# Substitutions in a minibinder against a Cytophagales putative membrane protein

Target, a putative membrane protein from Cytophagales: MKKMTWNALLLACMFAAVSCNTSSDNDSKDAAEEQNEATFDDSNMEDDAEFAVAAADGGMMEVQLGELAQSKGSSQAVKDFGKMMADDHGKANTELKALAQQKNITLPTTLSDKSQKMYDDLSKKTGKDFDKDYMSHMVDDHKDDIDKFQKQADNGNDPDLKSWAANKVPTLKQHLEKAQSVRDAVK

Starting minibinder, 66 residues: QKIILDPKEFRAFLNTYFALYQELTDLKAELEAKGGGGDPELQRRIEELSEIVDFMRAVKVQNLNQ

Co-folded model of the target and the binder:
Amino acid sequence: MKKMTWNALLLACMFAAVSCNTSSDNDSKDAAEEQNEATFDDSNMEDDAEFAVAAADGGMMEVQLGELAQSKGSSQAVKDFGKMMADDHGKANTELKALAQQKNITLPTTLSDKSQKMYDDLSKKTGKDFDKDYMSHMVDDHKDDIDKFQKQADNGNDPDLKSWAANKVPTLKQHLEKAQSVRDAVK
Amino acid sequence: QKIILDPKEFRAFLNTYFALYQELTDLKAELEAKGGGGDPELQRRIEELSEIVDFMRAVKVQNLNQ
């Protein structure tokens, strides 16, 4: 087996991917929202699509911050929490992509400017400062997520997205309780 | 060996990495839904993509402005 050929392919993929992504300055969340407004013109699905877009952006952010925490976390509890975020939200992202595809909902494929700024700000921190800020953000984000998912479960129009949101609330509450416990330990 | 990228290139690298990371997650979920085996082509795709993701994670990349 020629491992040099495989490594050359991997390097070419990196260069090709960097080239492709440098051509876009558009906020992916905004682009998805614009497309969905066109797709669901005066439909009762517009609010469901808005929920799905917000959930996708937040889910991508949770995965990316979770990966960051696994490498940069000072405390093992923070690293373990980061792994749980990457694993659980990664799985939820897969589920949401399948639902969105079934519903003809366009999702963002890269972080919104707001979510990107949060990642960038945390990536500059180290040690205990990283741990404190990451865990504080995770507590706040999960409080927001629980509220949004509960509102979708209660008030959404699409029965599959309502059911999916309702099914995620218990997990988000478990994440919040764990985040609060780890936050208090790293303070 | 660190690879130093300007902010735009650095963001593009991370966007590519996380897109592949999510694709790998999707493929693993697909394999699990099929009972964890019996699709050799899917298993091969997972192995190949996992190698790419692992390689990109190991590459030490630094934002020029950090």

The site is mostly helical. The binder's first helix lies across a mixed surface that includes the target's nonpolar V63, small G90, aromatic Y119, and polar or charged Q64, E67, N93, T94, K97 and Q116. Its second helix meets target L10, L11 and M14 and also reaches E67.

All structures and binding outcomes described here are computed, and none is measured. Each candidate is made from the best design so far, called the reference, and compared with it. Substitutions always refer to binder positions.

## 1. Q22D

Q: What happens when Q22D puts a shorter, acidic side chain into the first helix?

A: Computed binding goes down sharply, and the starting design remains the reference. Binder Q22 hydrogen-bonds to target N93, T94 and the backbone of G90. Aspartate has less reach and cannot donate a side-chain hydrogen bond, so it probably fails to sustain this network. The candidate cannot be placed reliably on the target, leaving its contacts unknown.

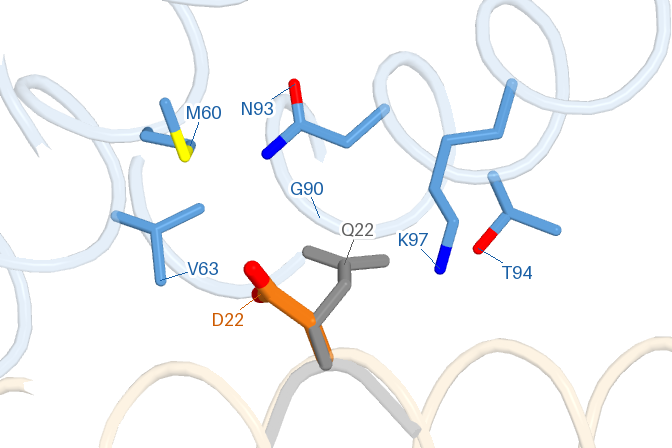
Q22D is laid onto the reference pose, with the old side chain gray, the new one orange, and target residues including G90, N93 and T94 blue. The close-ups each come from a single predicted structure, whose polar contacts are dashed; the discussion ignores those that don't recur across predictions.

## 2. D26Y and R57N

Q: How does the design respond to D26Y in the first helix together with R57N in the second?

A: The pair is predicted to be strongly deleterious and is dropped. In the reference, binder D26 hydrogen-bonds to target T94 and forms a salt bridge with K97, while binder R57 pairs with target E67. Removing both charges plausibly costs both salt bridges, but the candidate has no dependable bound structure, and neither substitution can be blamed alone.

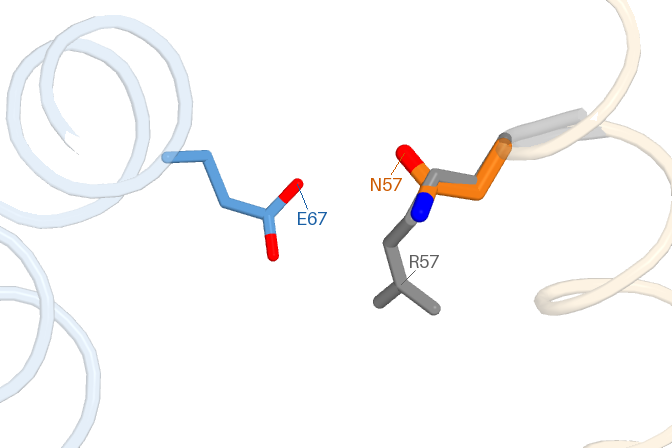
R57N is overlaid on the reference pose beside target E67.

## 3. F55M

Q: What does F55M, a flexible side chain in place of a ring in the second helix, do?

A: It is predicted to be neutral, so the reference stands. Binder F55 rests against target L10, L11 and M14, whereas methionine makes no lasting contact. The ring's hydrophobic contacts therefore seem to contribute little.

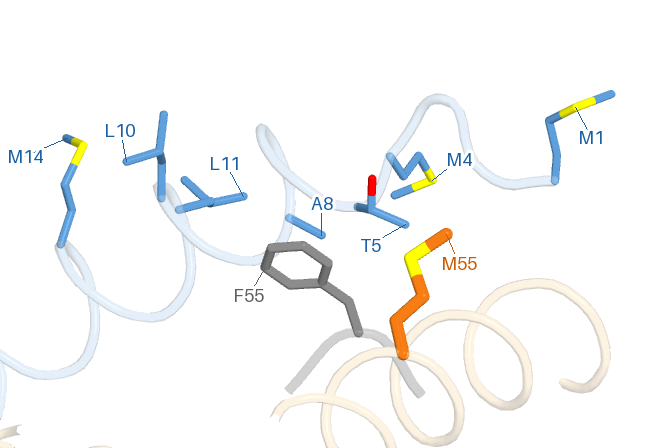
F55M is shown with target residues including L10, L11 and M14.

## 4. E48A

Q: How does E48A, which removes a charge from the second helix, fare?

A: Computed binding is essentially unchanged, and E48 stays. Neither glutamate nor alanine engages the target consistently here, which probably explains the lack of effect.

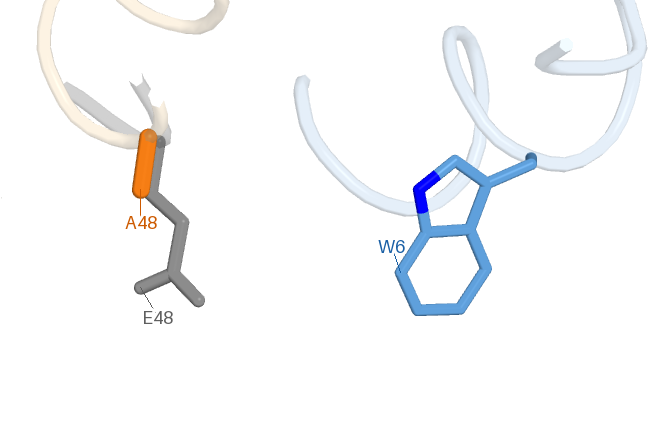
E48A appears with target W6.

## 5. L14K

Q: What follows when L14K replaces a hydrophobic residue in the first helix with a charged one?

A: Computed binding goes up, and this candidate becomes the reference. Binder L14 lies against target Y119. Lysine keeps that contact and adds hydrogen bonds to target Q64 and Q116. Its hydrocarbon stem likely stands in for leucine, while its amino group satisfies polar neighbours that leucine cannot.

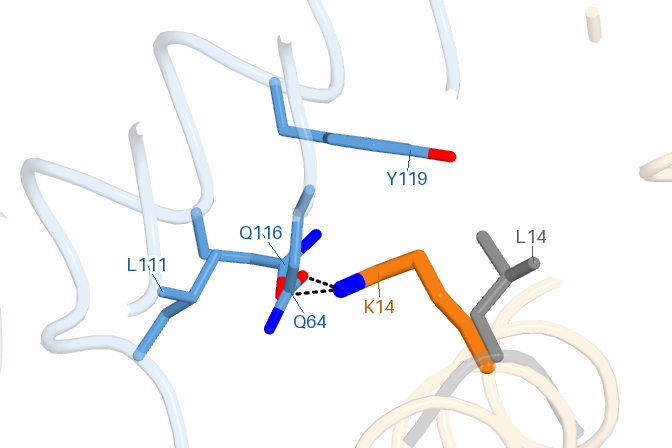
L14K is shown among target Q64, L111, Q116 and Y119.

## 6. T25V

Q: What is the effect of T25V, which exchanges a hydroxyl for a methyl group in the first helix?

A: The substitution is predicted to be beneficial and joins K14 in the reference. Both threonine and valine sit against target G90, so the contacts alone do not explain the gain. One possibility is that a fully nonpolar side chain better suits the patch of helix that glycine leaves exposed.

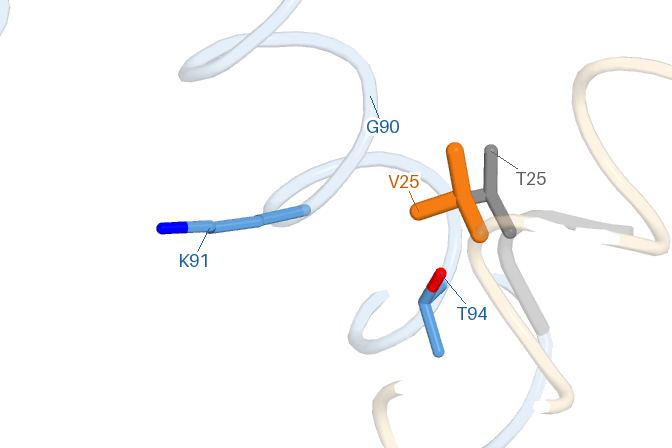
T25V is drawn with target G90, K91 and T94.

## 7. K14Q and K60L

Q: What comes of combining K14Q in the first helix with K60L in the second?

A: Computed binding goes up, and both substitutions are carried forward. Binder Q14 preserves lysine's hydrogen bonds to target Q64 and Q116 and its contact with Y119, so these interactions need no positive charge. Binder K60 has no stable partner, and L60 only grazes target Y119.

The binder also shifts, bringing its V61 against target S71 and its L64 against target L68. This added packing may account for the gain, but the credit cannot be divided between the substitutions.

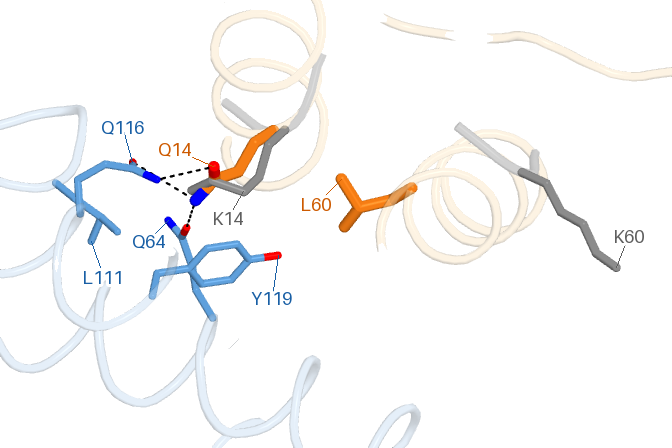
K14Q and K60L are shown with target Q64, L111, Q116 and Y119.

## 8. L64Y

Q: How does L64Y, an aromatic residue near the end of the second helix, perform?

A: It is predicted to be deleterious, so L64 remains. Tyrosine keeps leucine's contact with target L68 and adds K72, while binder F10 gains a contact with target Y119. However, binder A12 loses target V18, and binder V61 loses target S71. The larger ring may unsettle the fit elsewhere.

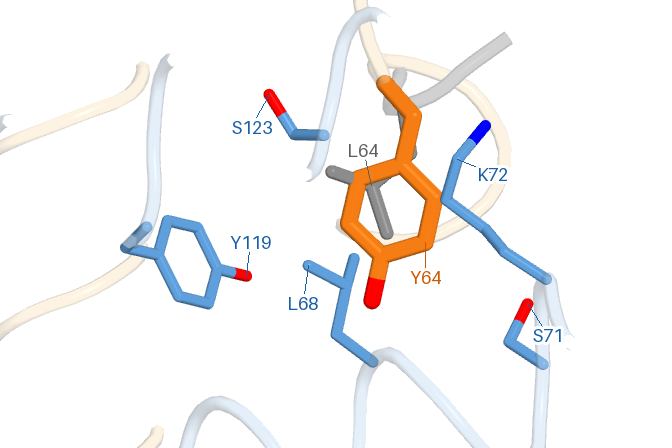
L64Y appears with target residues including L68, S71 and K72.

## 9. Q22Y

Q: What happens when Q22Y places a hydroxyl-bearing ring in the first helix?

A: Computed binding falls steeply, and the reference keeps Q22. Tyrosine contacts target M60 and N93 and still hydrogen-bonds to N93, but glutamine's bonds to G90 and T94 disappear. Other contacts rearrange too: binder V25 moves from target G90 to T94, binder Q14 bonds to target Y119 instead of Q64, and binder Y21 trades contact with target E67 for a bond to the A86 backbone.

Together with Q22D, this suggests that the position depends on glutamine's length and its ability to both donate and accept hydrogen bonds.

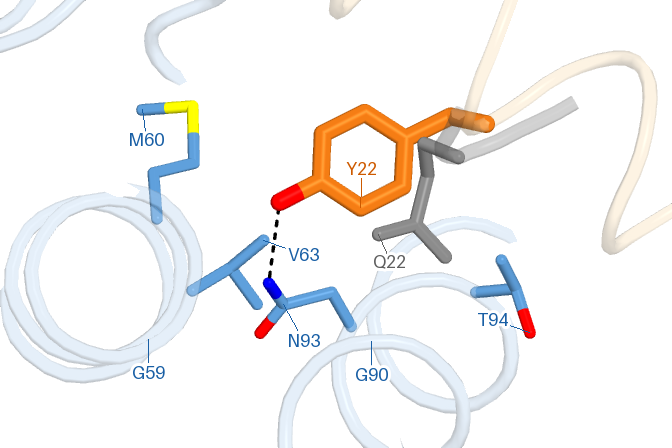
Q22Y is drawn with target residues including M60, G90, N93 and T94.

## 10. A12L and Q14M

Q: What do A12L and Q14M, both in the first helix, do together?

A: They are predicted to be highly deleterious, and neither is kept. Binder L12 touches target V18, as alanine does. Binder M14 stays against target Y119 but lacks the hydrogen bonds to Q64 and Q116, and binder V61 loses target S71. The missing bonds are a likely cause, consistent with L14K, although added bulk at position 12 could also contribute.

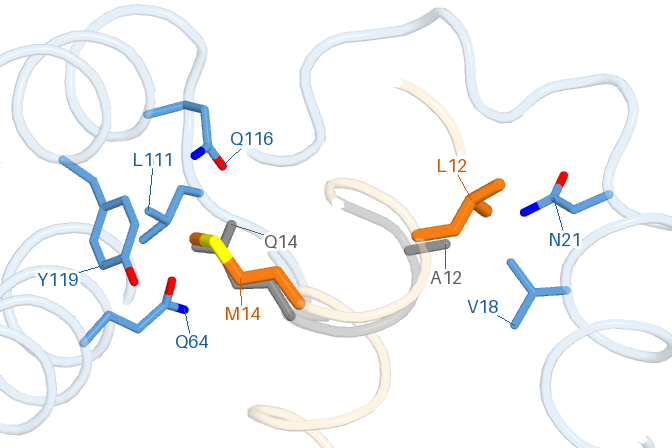
A12L and Q14M are shown with target residues including V18, Q64, Q116 and Y119.

## 11. K8M

Q: What results from K8M, early in the first helix?

A: Computed binding holds about level, and the reference is unchanged. Binder K8 only brushes target T22, and methionine finds no regular partner. The position appears peripheral to the interface.

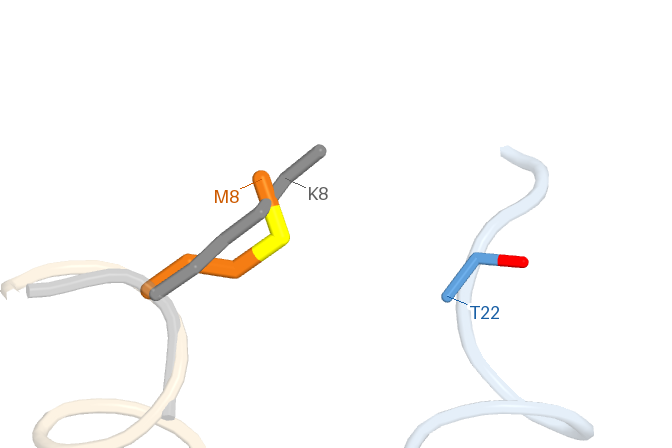
K8M appears with target T22.

## 12. Y21F and D26N

Q: How do Y21F and D26N, which remove a hydroxyl and a charge from the first helix, fare?

A: Computed binding goes down, and the pair is set aside. Binder F21 retains tyrosine's contacts with target V63 and E67. Binder N26 still touches and hydrogen-bonds to target T94 but loses the salt bridge with K97. That lost charge pair is the most visible explanation, though a role for the tyrosine hydroxyl cannot be excluded.

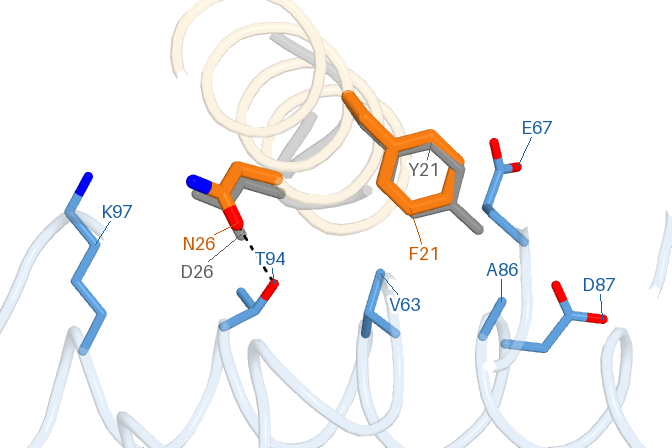
Y21F and D26N are drawn with target residues including V63, E67, T94 and K97.

## 13. F55Y and L64V

Q: What is the outcome of F55Y with L64V in the second helix?

A: The combination is predicted to be neutral and is not adopted. In the current reference, binder F55 only skims target N7 and L10, and Y55 has no persistent contact. Binder V64 keeps target L68 and adds contact with K72, including a backbone hydrogen bond, while binder F10 meets target Y119. These additions bring no clear predicted gain, for reasons the contacts do not reveal.

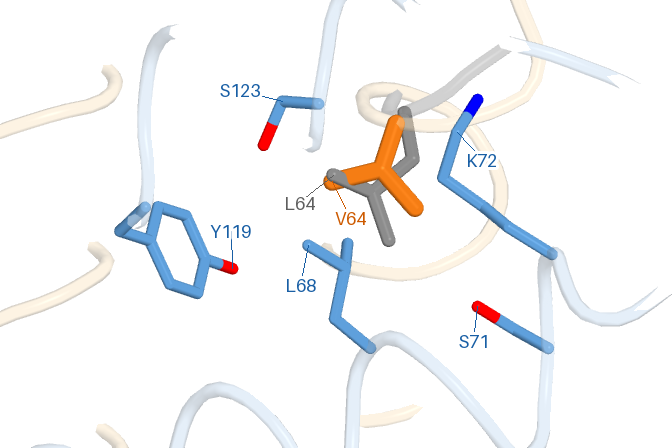
L64V is shown with target residues including L68, S71 and K72.

## 14. F55I

Q: What does the branched side chain of F55I do in the second helix?

A: Computed binding stays about the same, so F55 is retained. Isoleucine leans on target W6, replacing the ring's faint contacts with N7 and L10. As with methionine and tyrosine, the result suggests that little depends on this position.

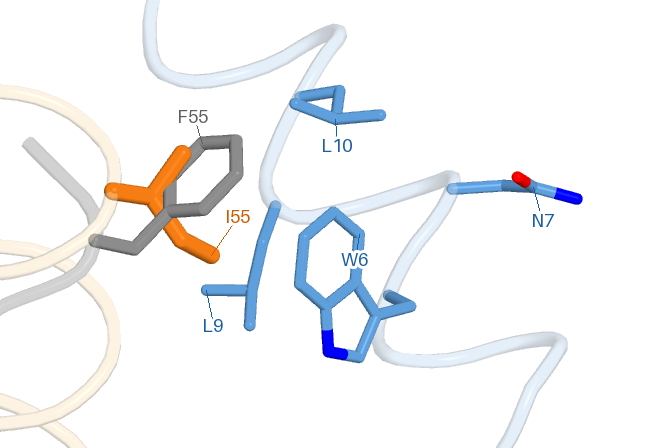
F55I appears with target W6, N7, L9 and L10.

## 15. A12Y and D26L

Q: How does the design respond to A12Y and D26L in the first helix?

A: A large drop in computed binding leaves the reference in place. Binder Y12 gives up alanine's contact with target V18 and only just reaches T22. Binder L26 sits loosely by target G90, K91 and T94, without aspartate's hydrogen bond or salt bridge.

The binder shifts, and its Q14 loses target Q64 and Y119. Binder F18 exchanges target V63 for Y119, and binder Y21 gains a hydrogen bond to target Q70. Losing the acid and enlarging position 12 could each contribute to this disruption.

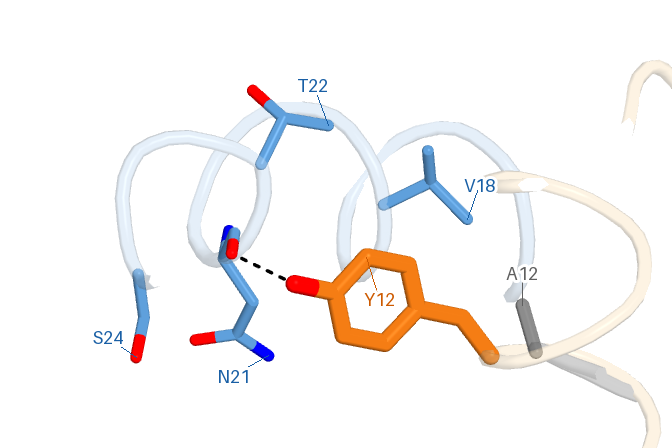
A12Y is drawn with target V18, N21, T22 and S24.

## The resulting design

Candidate 7 is the best overall. It differs from the start by L14Q, T25V and K60L, its computed binding is far better, and its interface is predicted with confidence.

Final sequence: QKIILDPKEFRAFQNTYFALYQELVDLKAELEAKGGGGDPELQRRIEELSEIVDFMRAVLVQNLNQ

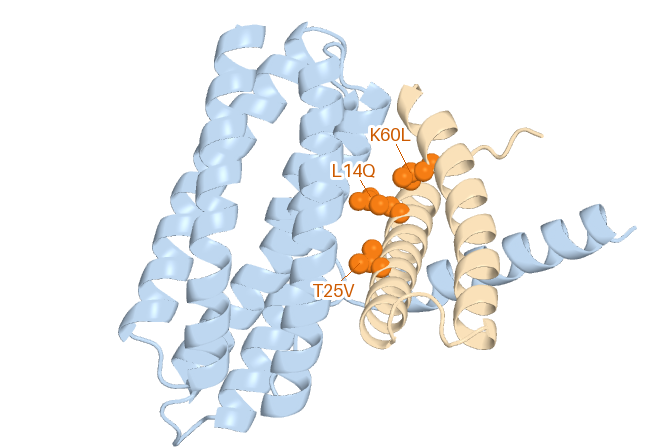
The final complex shows the target in pale blue and the binder in pale orange, with side chains that differ from the start as orange spheres.

## What this target wants from a binder

The predictions favor a first helix with well-matched polar side chains. Binder position 22 does best with glutamine facing target G90, N93 and T94. Position 14 suits glutamine or lysine, which can lie against target Y119 while bonding to Q64 and Q116. Aspartate at position 26 appears preferred opposite target K97, although it is only ever replaced alongside another substitution.

For packing, the predictions favor valine over threonine at position 25, against target G90. Binder Y17, F18, Y21 and R57 gather around target E67, but their individual contributions are untested. Binder V61 and L64 extend the interface to target S71 and L68, with leucine preferred to tyrosine at position 64. Positions 8, 48 and 55 tolerate the substitutions tried without a predicted gain.

The computed results argue against a short acid or a bulky ring at position 22 and, less directly, against a nonpolar residue at 14, removing the charge at 26 or 57, and enlarging A12.